Designing a minibinder against a Pseudomonas ArsR family regulator

The target is an ArsR family transcriptional regulator from Pseudomonas.

Target sequence: MPLDLDEIIKALSHPVRRDILHWLKDPAVEFPDQYHSTEHGVCAGQIDQRCGLSQSTVSAHLATLQRAGLVSSQKIGQWHFFQRNEATIQAFLTQMSEEL

Starting binder sequence: ELRKAFHELFEAMLNGKPLEEIQEKMAEALLQDRPFTEYFLQGFPPPANGNPEGGYSKEEMEEFMRRVEEILERKRRARQ

Co-folded model of the target and the binder:
């Protein structure tokens, strides 16, 4: 399916969501207290702590990023781990370079 | 010019650069083509509309754009 440019632009407009994307570039550095390996991403609780925002607020930000395709999640046990979706990010930047 | 400005703007956003850098890149895009940039970025920054997850507060949005306009004016003067 083609990229949803409107969803991506909306997702990037909020500073908290941009911070989350930045931190997920190097999760081992940015989330050193995570007990499980960051190989599969960062669990939501670590993101909550880093943001200093309520669980419900951060969950909504993650959902917005996921809806735009900018992050993906996987469930390992009862835990959800989040990663940047580099394929979508690269496709978006490529599309910006080609269509303007 | 315009294509480069947009690529730099979105790259900065995706890498979580400081707000001042994003404002600088947005001002550069406006300098290149204001009507197109305003149309293309319609809804950015989005209004909160009472939804804190959806965007900036009214005050934050107004301050964000005030800063962008200041940077744009400096760029226009520097090109004269």
């Amino acid at each position: 399916m083609p990229l949803d440019l409107d969803e991506i632009i909306k997702a990037l407009s909020h500073p908290v969501r941009r911070d989350i994307l930045h931190w997920l570039k190097d999760p081992a550095v940015e989330f050193p207290d995570q007990y499980h390996s960051t190989e599969h991403g960062v669990c939501a609780g670590q993101i909550d702590q880093r943001c200093g925002l309520s669980q419900s607020t951060v969950s909504a930000h993650l959902a917005t990023l996921q809806r735009a395709g900018l992050v993906s999640s996987q469930k390992i046990g009862q835990w959800h781990f989040f990663q940047r979706n580099e394929a979508t990010i690269q496709a978006f930047l490529t599309q910006m370079s080609e269509e303007l | 010019e315009l294509r480069k400005a947009f690529h730099e703007l979105f790259e900065a956003m995706l890498n979580g650069k400081p707000l001042e850098e994003i404002q600088e890149k947005m001002a550069e895009a406006l300098l290149q083509d204001r009507p197109f940039t305003e149309y293309f970025l319609q809804g950015f920054p989005p209004p909160a509309n009472g939804n804190p997850e959806g965007g900036y507060s009214k005050e934050e949005m107004e301050e964000f754009m005030r800063r962008v306009e200041e940077i744009l004016e400096r760029k226009r003067r520097a090109r004269q």

All structures and binding outcomes here come from computational prediction, and none has been measured.

1. In a binder loop, Glu53 rests against target Ala60 and His61, while Tyr56 touches target Pro15 and hydrogen-bonds to the backbone of target Ser13. Does E53L+Y56F leave predicted binding better or worse than in the starting design, the first parent? Result: Far worse, and the parent stays. The candidate cannot be placed reliably on the target. Phenylalanine lacks tyrosine's hydrogen-bonding hydroxyl and leucine removes a charge, so either mutation could be responsible.

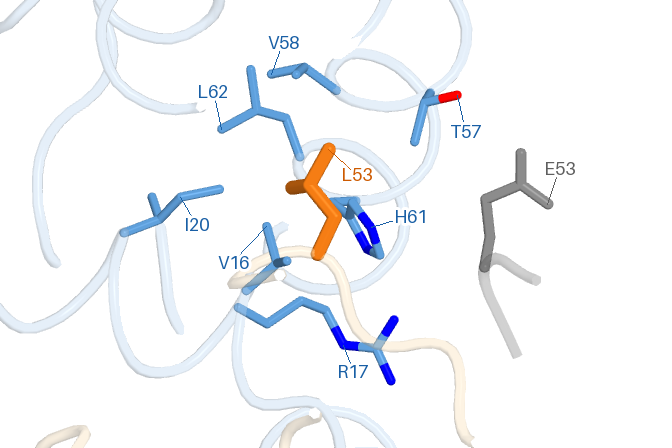
E53L overlaid on the parent's pose, with the old side chain gray, the new one orange and target residues, including Thr57 and His61, blue. Only one of the repeated predictions is pictured each time, with dashes for its possible hydrogen bonds; a bond that most other predictions lack is treated as absent in the text.

2. Binder Phe10, in helix 1, sits against target Ile9, Phe92 and Met96. Binder Phe36, in helix 3, meets target Leu100, and the binder's loop residue Pro52 has no lasting contact. Does F10L+F36L+P52N improve predicted binding? Result: No, it makes binding worse, and the parent is kept. No dependable binding arrangement emerges. Leucines may fill this hydrophobic surface less fully than aromatic rings, though losing proline could also loosen the loop.

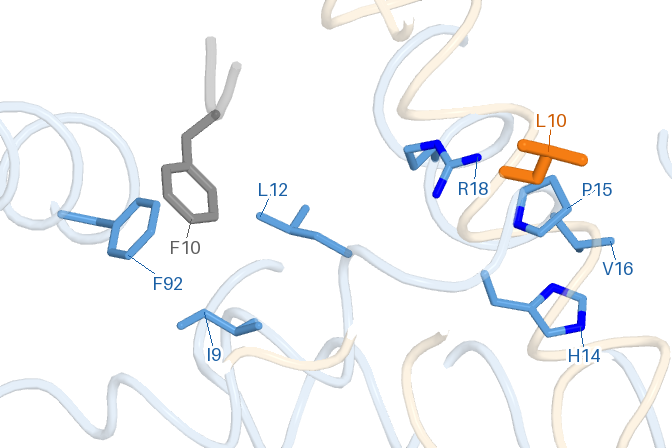
F10L overlaid on the parent's pose, near target Ile9, Leu12 and Phe92.

3. Binder Phe40, in helix 3, lies against target Ile9 and Met96. Does F40L strengthen modelled binding? Result: No, binding stays about the same, so the parent remains. Leu40 keeps the contact with Ile9 but loses Met96, and binder Asn15 now leans against target Lys25. A smaller hydrophobic side chain appears sufficient here.

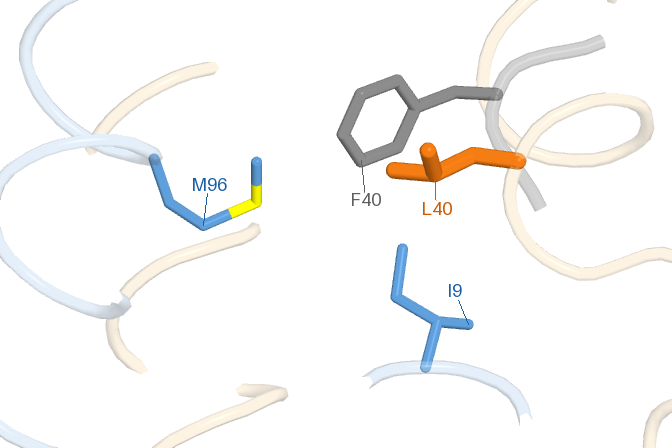
F40L beside target Ile9 and Met96.

4. In binder helix 1, Met13 touches target Leu12 and Arg18. Its neighbor Leu14 nestles among target Leu12, Ile89, Phe92 and Leu93, with a backbone hydrogen bond to target Arg84. Is M13D+L14V expected to bind better or worse than the parent? Result: Far worse, and both mutations are dropped. The binder's position becomes uncertain. Aspartate brings charge to a largely nonpolar patch and valine has less reach than leucine, either of which could spoil the fit.

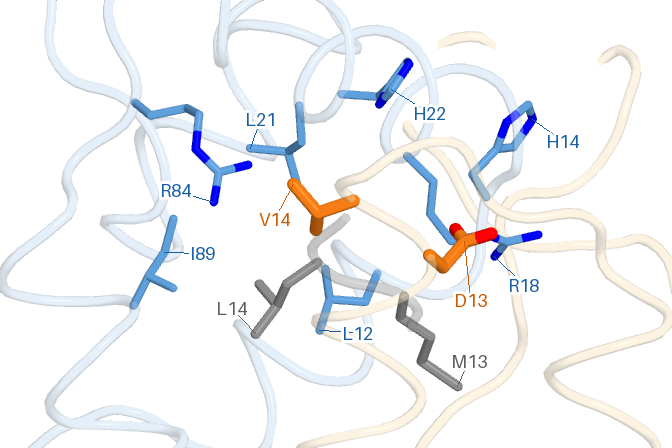
M13D+L14V overlaid on the parent's pose, near target Leu12, Arg18, Arg84 and Ile89.

5. Near the binder's amino terminus, Arg3 touches target Ser97 and Leu100 and hydrogen-bonds to the Ser97 backbone. In binder helix 2, Ile22 rests on target Arg18, which binder Leu19 only grazes. Does R3I+L19V+I22Q improve computed binding? Result: No, it makes binding much worse, and the parent stands. The prediction finds no convincing complex. Losing the Arg3 hydrogen bond or the nonpolar support for target Arg18 might matter, but the effects cannot be separated.

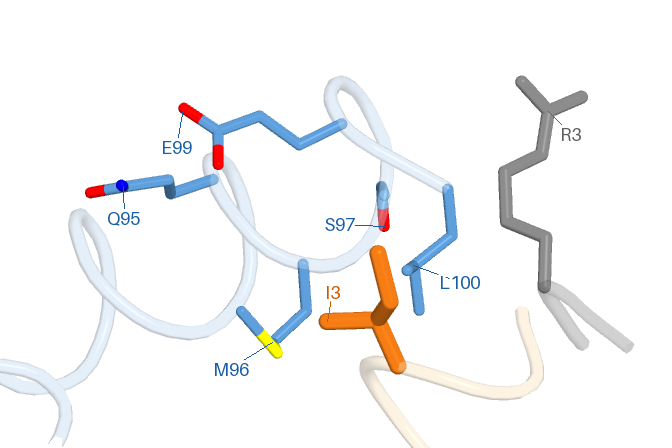
R3I overlaid on the parent's pose, near target Met96, Ser97 and Leu100.

6. Binder Phe40 contacts target Ile9 and Met96. In the binder loop that follows, Pro45 brushes target Ser13 and Gly54 has no consistent partner. Does F40L+P45N+G54S strengthen predicted binding? Result: Yes, and this candidate becomes the parent. Leu40 retains Ile9, Asn45 makes no lasting contact, and Ser54 lightly touches target His14, Arg17 and His61. Binder Asn15 settles against target Lys25, while binder Pro46 leaves target Ser13. Since F40L alone is neutral, the gain probably involves the loop mutations.

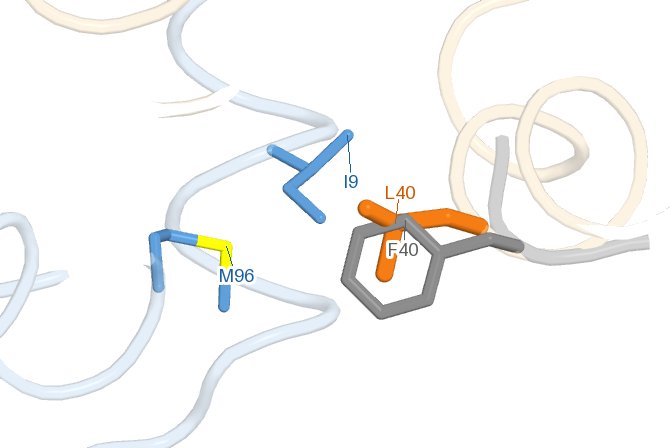
F40L with target Ile9 and Met96.

7. Binder Asn15, in helix 1, touches and hydrogen-bonds to target Lys25, and its backbone bonds to target His22. Binder Met61, in helix 4, has no regular target contact. Does N15Q+M61H leave modelled binding better or worse? Result: Far better, giving a new parent. Gln15 keeps the His22 bond and lies against Lys25 without hydrogen-bonding to it, and binder His61 stays off the target. Binder Ser54 gains hydrogen bonds to target His14 and His61, and binder Tyr56 gains contact with target His14. A better seated loop may explain the improvement, though neither mutation can be credited alone.

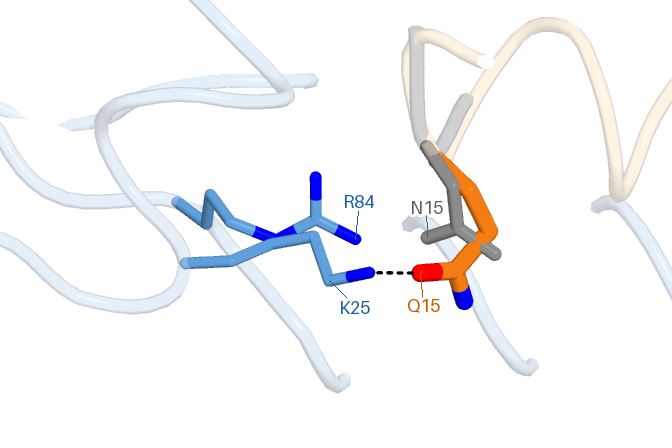
N15Q beside target Lys25 and Arg84.

8. Binder Met13 meets target Leu12 and Arg18, and binder Leu14 fills a hydrophobic patch that now includes target Leu70. Binder Leu41, in helix 3, just reaches target Ile9. Does M13Q+L14Q+L41I improve predicted binding? Result: No, it makes binding far worse, and the parent is retained. No trustworthy placement is found. A likely cost is burying polar glutamine amides among side chains that mostly cannot hydrogen-bond to them.

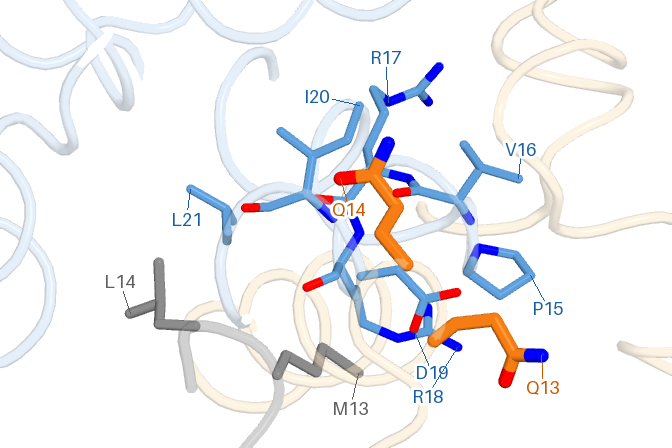
M13Q+L14Q overlaid on the parent's pose, near target Pro15, Arg18 and Leu21.

9. In the binder loop, Gly55 skims target His14, Val16 and Leu53, and Tyr56 lies against target His14 and Pro15. Does G55L+Y56S strengthen computed binding? Result: No, binding gets much weaker, so neither mutation is kept. The bound arrangement is unresolved. Leucine may crowd a turn that suits glycine, and serine offers little of tyrosine's broad surface.

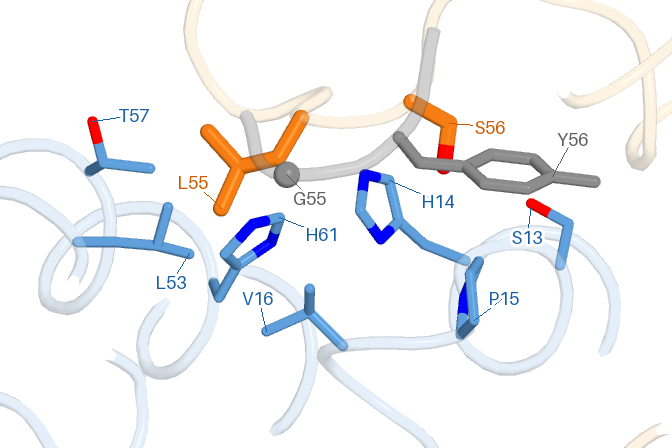
G55L+Y56S overlaid on the parent's pose, near target His14, Pro15, Val16 and Leu53.

10. Binder His7, in helix 1, rests on target Leu93. Is H7R expected to bind better or worse than the parent? Result: Neither; binding looks about equal, and the parent stays. Arg7 makes only glancing contact with target Leu93 and Ser97, which suggests that close packing at this position is not essential.

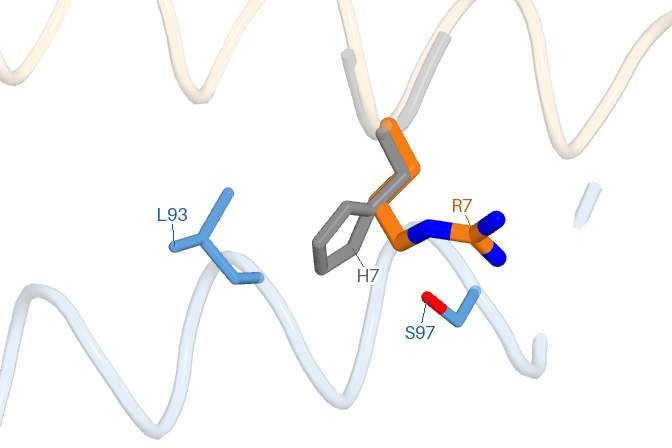
H7R beside target Leu93 and Ser97.

11. Binder Leu14 sits among target Leu12, Leu70, Ile89, Phe92 and Leu93, while binder Tyr56 covers target His14 and Pro15. Does L14E+Y56L improve modelled binding? Result: No, it makes binding far worse, and the candidate is set aside. Its contacts cannot be read with confidence. Burying a carboxylate in that hydrophobic patch is probably costly, and losing the loop's aromatic ring may add to the damage.

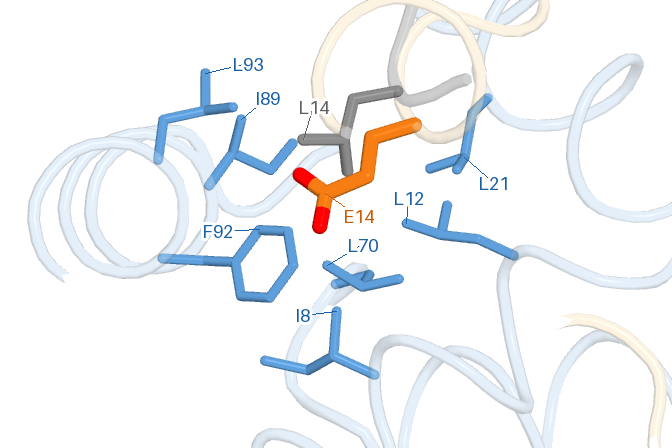
L14E overlaid on the parent's pose, near target Leu12, Leu70, Ile89, Phe92 and Leu93.

12. Binder Met13 lies against target Leu12 and Arg18. Does M13E alone strengthen predicted binding? Result: No, binding gets much weaker, and methionine stays. The binder has no well-defined position on the target. Although glutamate can pair with arginine, this site seems to need nonpolar contact with Leu12 and perhaps the hydrocarbon stem of Arg18. A nearby positive charge is no guarantee that an acid will fit.

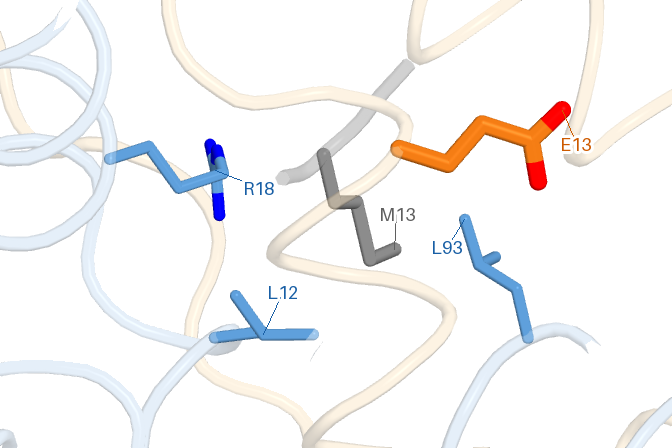
M13E overlaid on the parent's pose, near target Leu12, Arg18 and Leu93.

13. Binder Lys17, in the loop after helix 1, has no persistent target contact. Does K17E leave computed binding better or worse? Result: Neither; binding looks about equal, so the parent is unchanged. Glu17 also finds no partner on the target, which probably explains why reversing the charge matters so little.

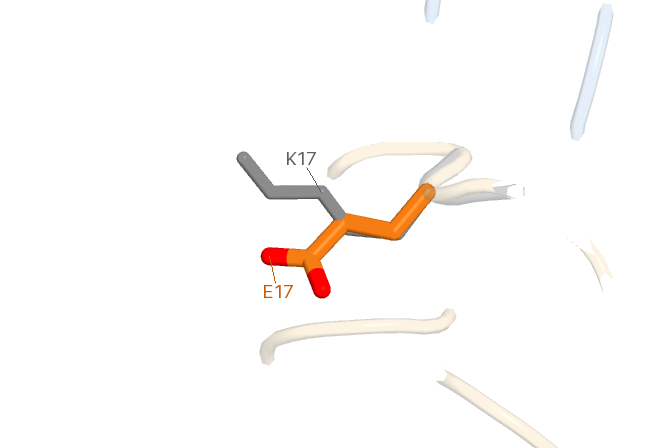
K17E, with no target residue close enough to be drawn.

14. Binder Phe6, in helix 1, leans on target Leu100. Does F6N improve predicted binding? Result: Yes, and this candidate becomes the parent. Asn6 makes no lasting contact with the target, so the contacts do not explain the gain. Binder Arg3 and Phe36 still touch Leu100, which may make the lost ring dispensable.

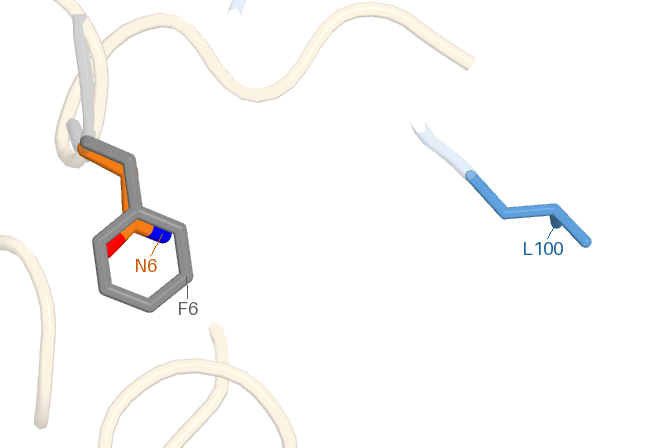
F6N beside target Leu100.

15. Binder Phe44, in the loop after helix 3, rests against target Ser13. Does F44E strengthen modelled binding? Result: No, binding gets far weaker, and the parent remains. No reliable complex is predicted. The ring may both cover the target's surface and support the binder's loop, jobs for which a flexible, charged glutamate is poorly suited.

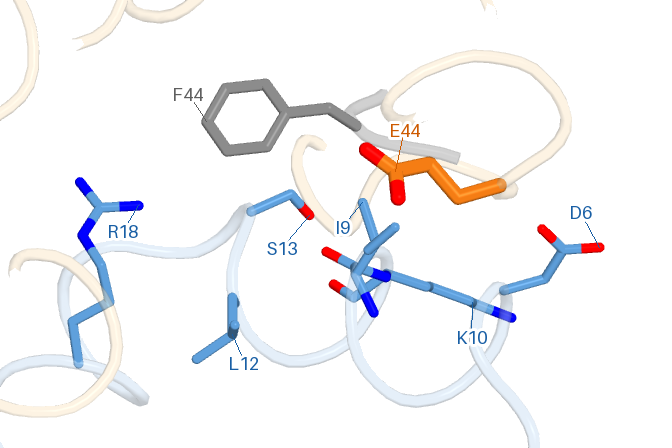
F44E overlaid on the parent's pose, near target Ile9, Lys10 and Ser13.

16. In binder helix 1, Glu11 touches target Leu93 and Leu14 occupies the adjoining hydrophobic patch. Binder Phe44 meets target Ser13. Is E11V+L14I+F44L expected to bind better or worse than the parent? Result: Far worse, and none of the mutations is carried forward. Where the binder sits is unclear. All the new residues are nonpolar, so hydrophobicity alone seems insufficient. Isoleucine's different branching, valine's poor fit to helices or the missing ring could each contribute.

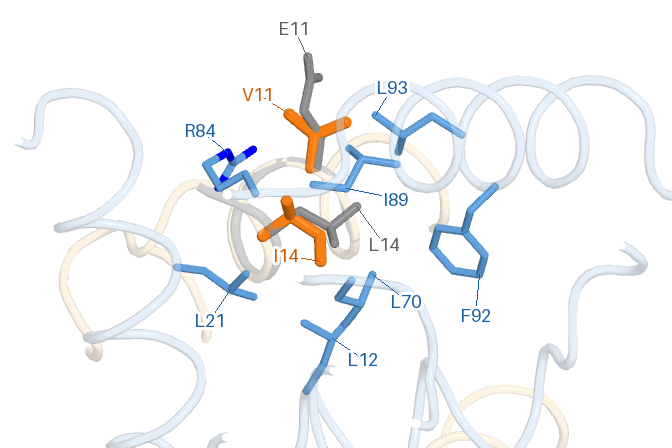
E11V+L14I overlaid on the parent's pose, near target Leu12, Ile89, Phe92 and Leu93.

17. Binder Met13 contacts target Leu12 and Arg18. Binder Ser54 hydrogen-bonds to target His14 through its side chain, and to target His14 and His61 through its backbone. Does M13Y+S54D improve computed binding? Result: No, it makes binding much worse, and the parent is kept. The prediction settles on no clear arrangement. Tyrosine may be too bulky for methionine's space, while aspartate replaces a small hydroxyl with a charge that could upset the loop's bonds.

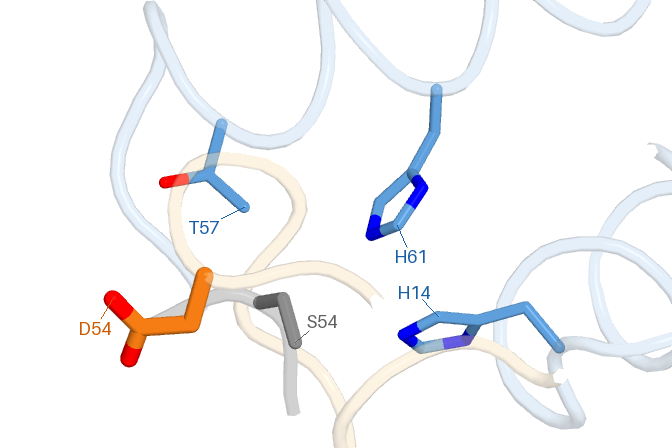
S54D overlaid on the parent's pose, near target His14, Thr57 and His61.

18. Binder Leu19 grazes target Arg18, and binder Leu40 now rests on target Met96. Does L19Y+L40N strengthen predicted binding? Result: No, binding gets far weaker, so both leucines stay. The candidate cannot be positioned with confidence. Position 40 accepts phenylalanine or leucine, so polar asparagine may remove needed hydrophobic contact, although the larger Tyr19 could also disturb the binder's helices.

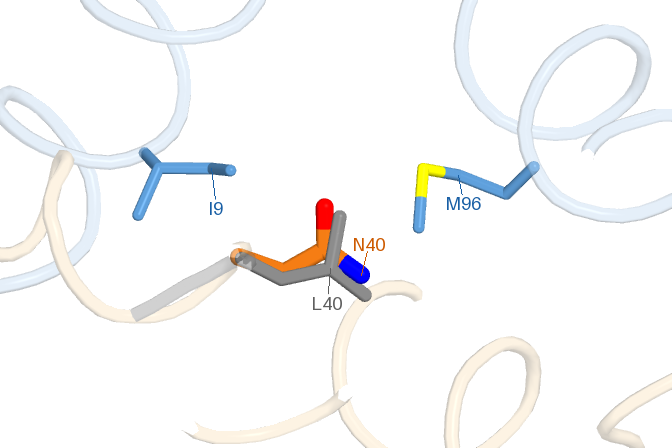
L40N overlaid on the parent's pose, near target Ile9 and Met96.

19. Binder Gln15 lies against target Lys25 and bonds through its backbone to target His22, while binder His61 has no stable target contact. Does Q15H+H61Q leave modelled binding better or worse? Result: Neither; binding looks about equal, and the parent stands. His15 keeps both contacts and adds a hydrogen bond to Lys25, while Gln61 remains unengaged. Binder Asn49 and the backbone of binder Phe44 gain hydrogen bonds to target Ser13, and Asn49 also meets target His14. These extra bonds may merely replace bonds to water, bringing little net benefit.

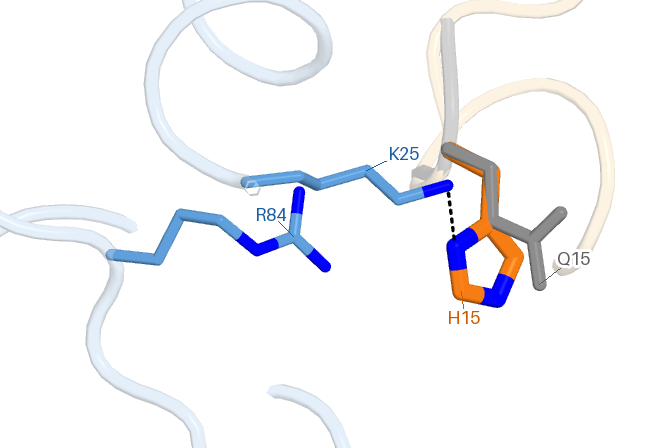
Q15H beside target Lys25 and Arg84.

The best design overall is candidate 14, which carries F6N+N15Q+F40L+P45N+G54S+M61H. It is predicted to bind far better than the starting design, with a confidently modelled interface.

Final binder sequence: ELRKANHELFEAMLQGKPLEEIQEKMAEALLQDRPFTEYLLQGFNPPANGNPESGYSKEEHEEFMRRVEEILERKRRARQ

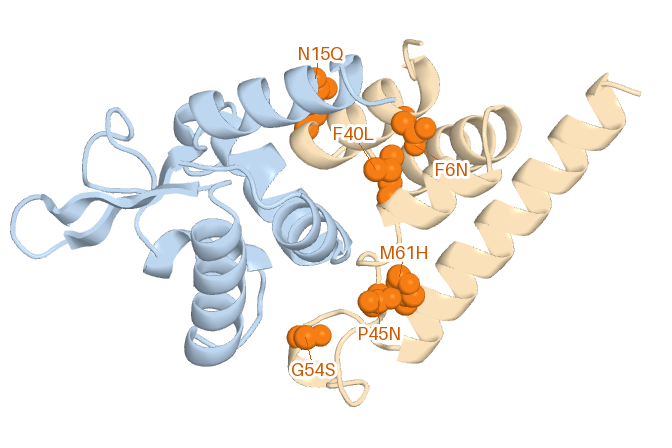
The whole final complex, with the target pale blue, the binder pale orange and the side chains that differ from the start shown as orange spheres.

Against this target, the predictions favor a closely fitted hydrophobic face on binder helix 1. Binder Phe10 covers target Ile9, Phe92 and Met96, binder Met13 lies against target Leu12 and Arg18, and binder Leu14 fills the patch formed by target Leu12, Leu70, Ile89, Phe92 and Leu93. Binder helix 3 extends this face, with Phe36 against target Leu100 and leucine or phenylalanine at position 40. Binder position 15 suits a polar residue such as glutamine or histidine beside target Lys25.

In the binder's long loop, the predictions favor aromatic Phe44 and Tyr56 along target Ser13, His14 and Pro15, a small hydrogen-bonding serine at position 54 facing target His14 and His61, and keeping glycine at 55. Binder positions 7 and 17 tolerate the substitutions tried, and position 6 does better with asparagine than with phenylalanine.

The clearest thing to avoid is a negative charge at binder position 13 or 44, where glutamate alone sharply weakens predicted binding. Polar or differently branched residues at binder position 14, a polar residue at 40, and removal of the rings at 10, 36 or 56 also look unfavorable, though that evidence comes only from combined mutations.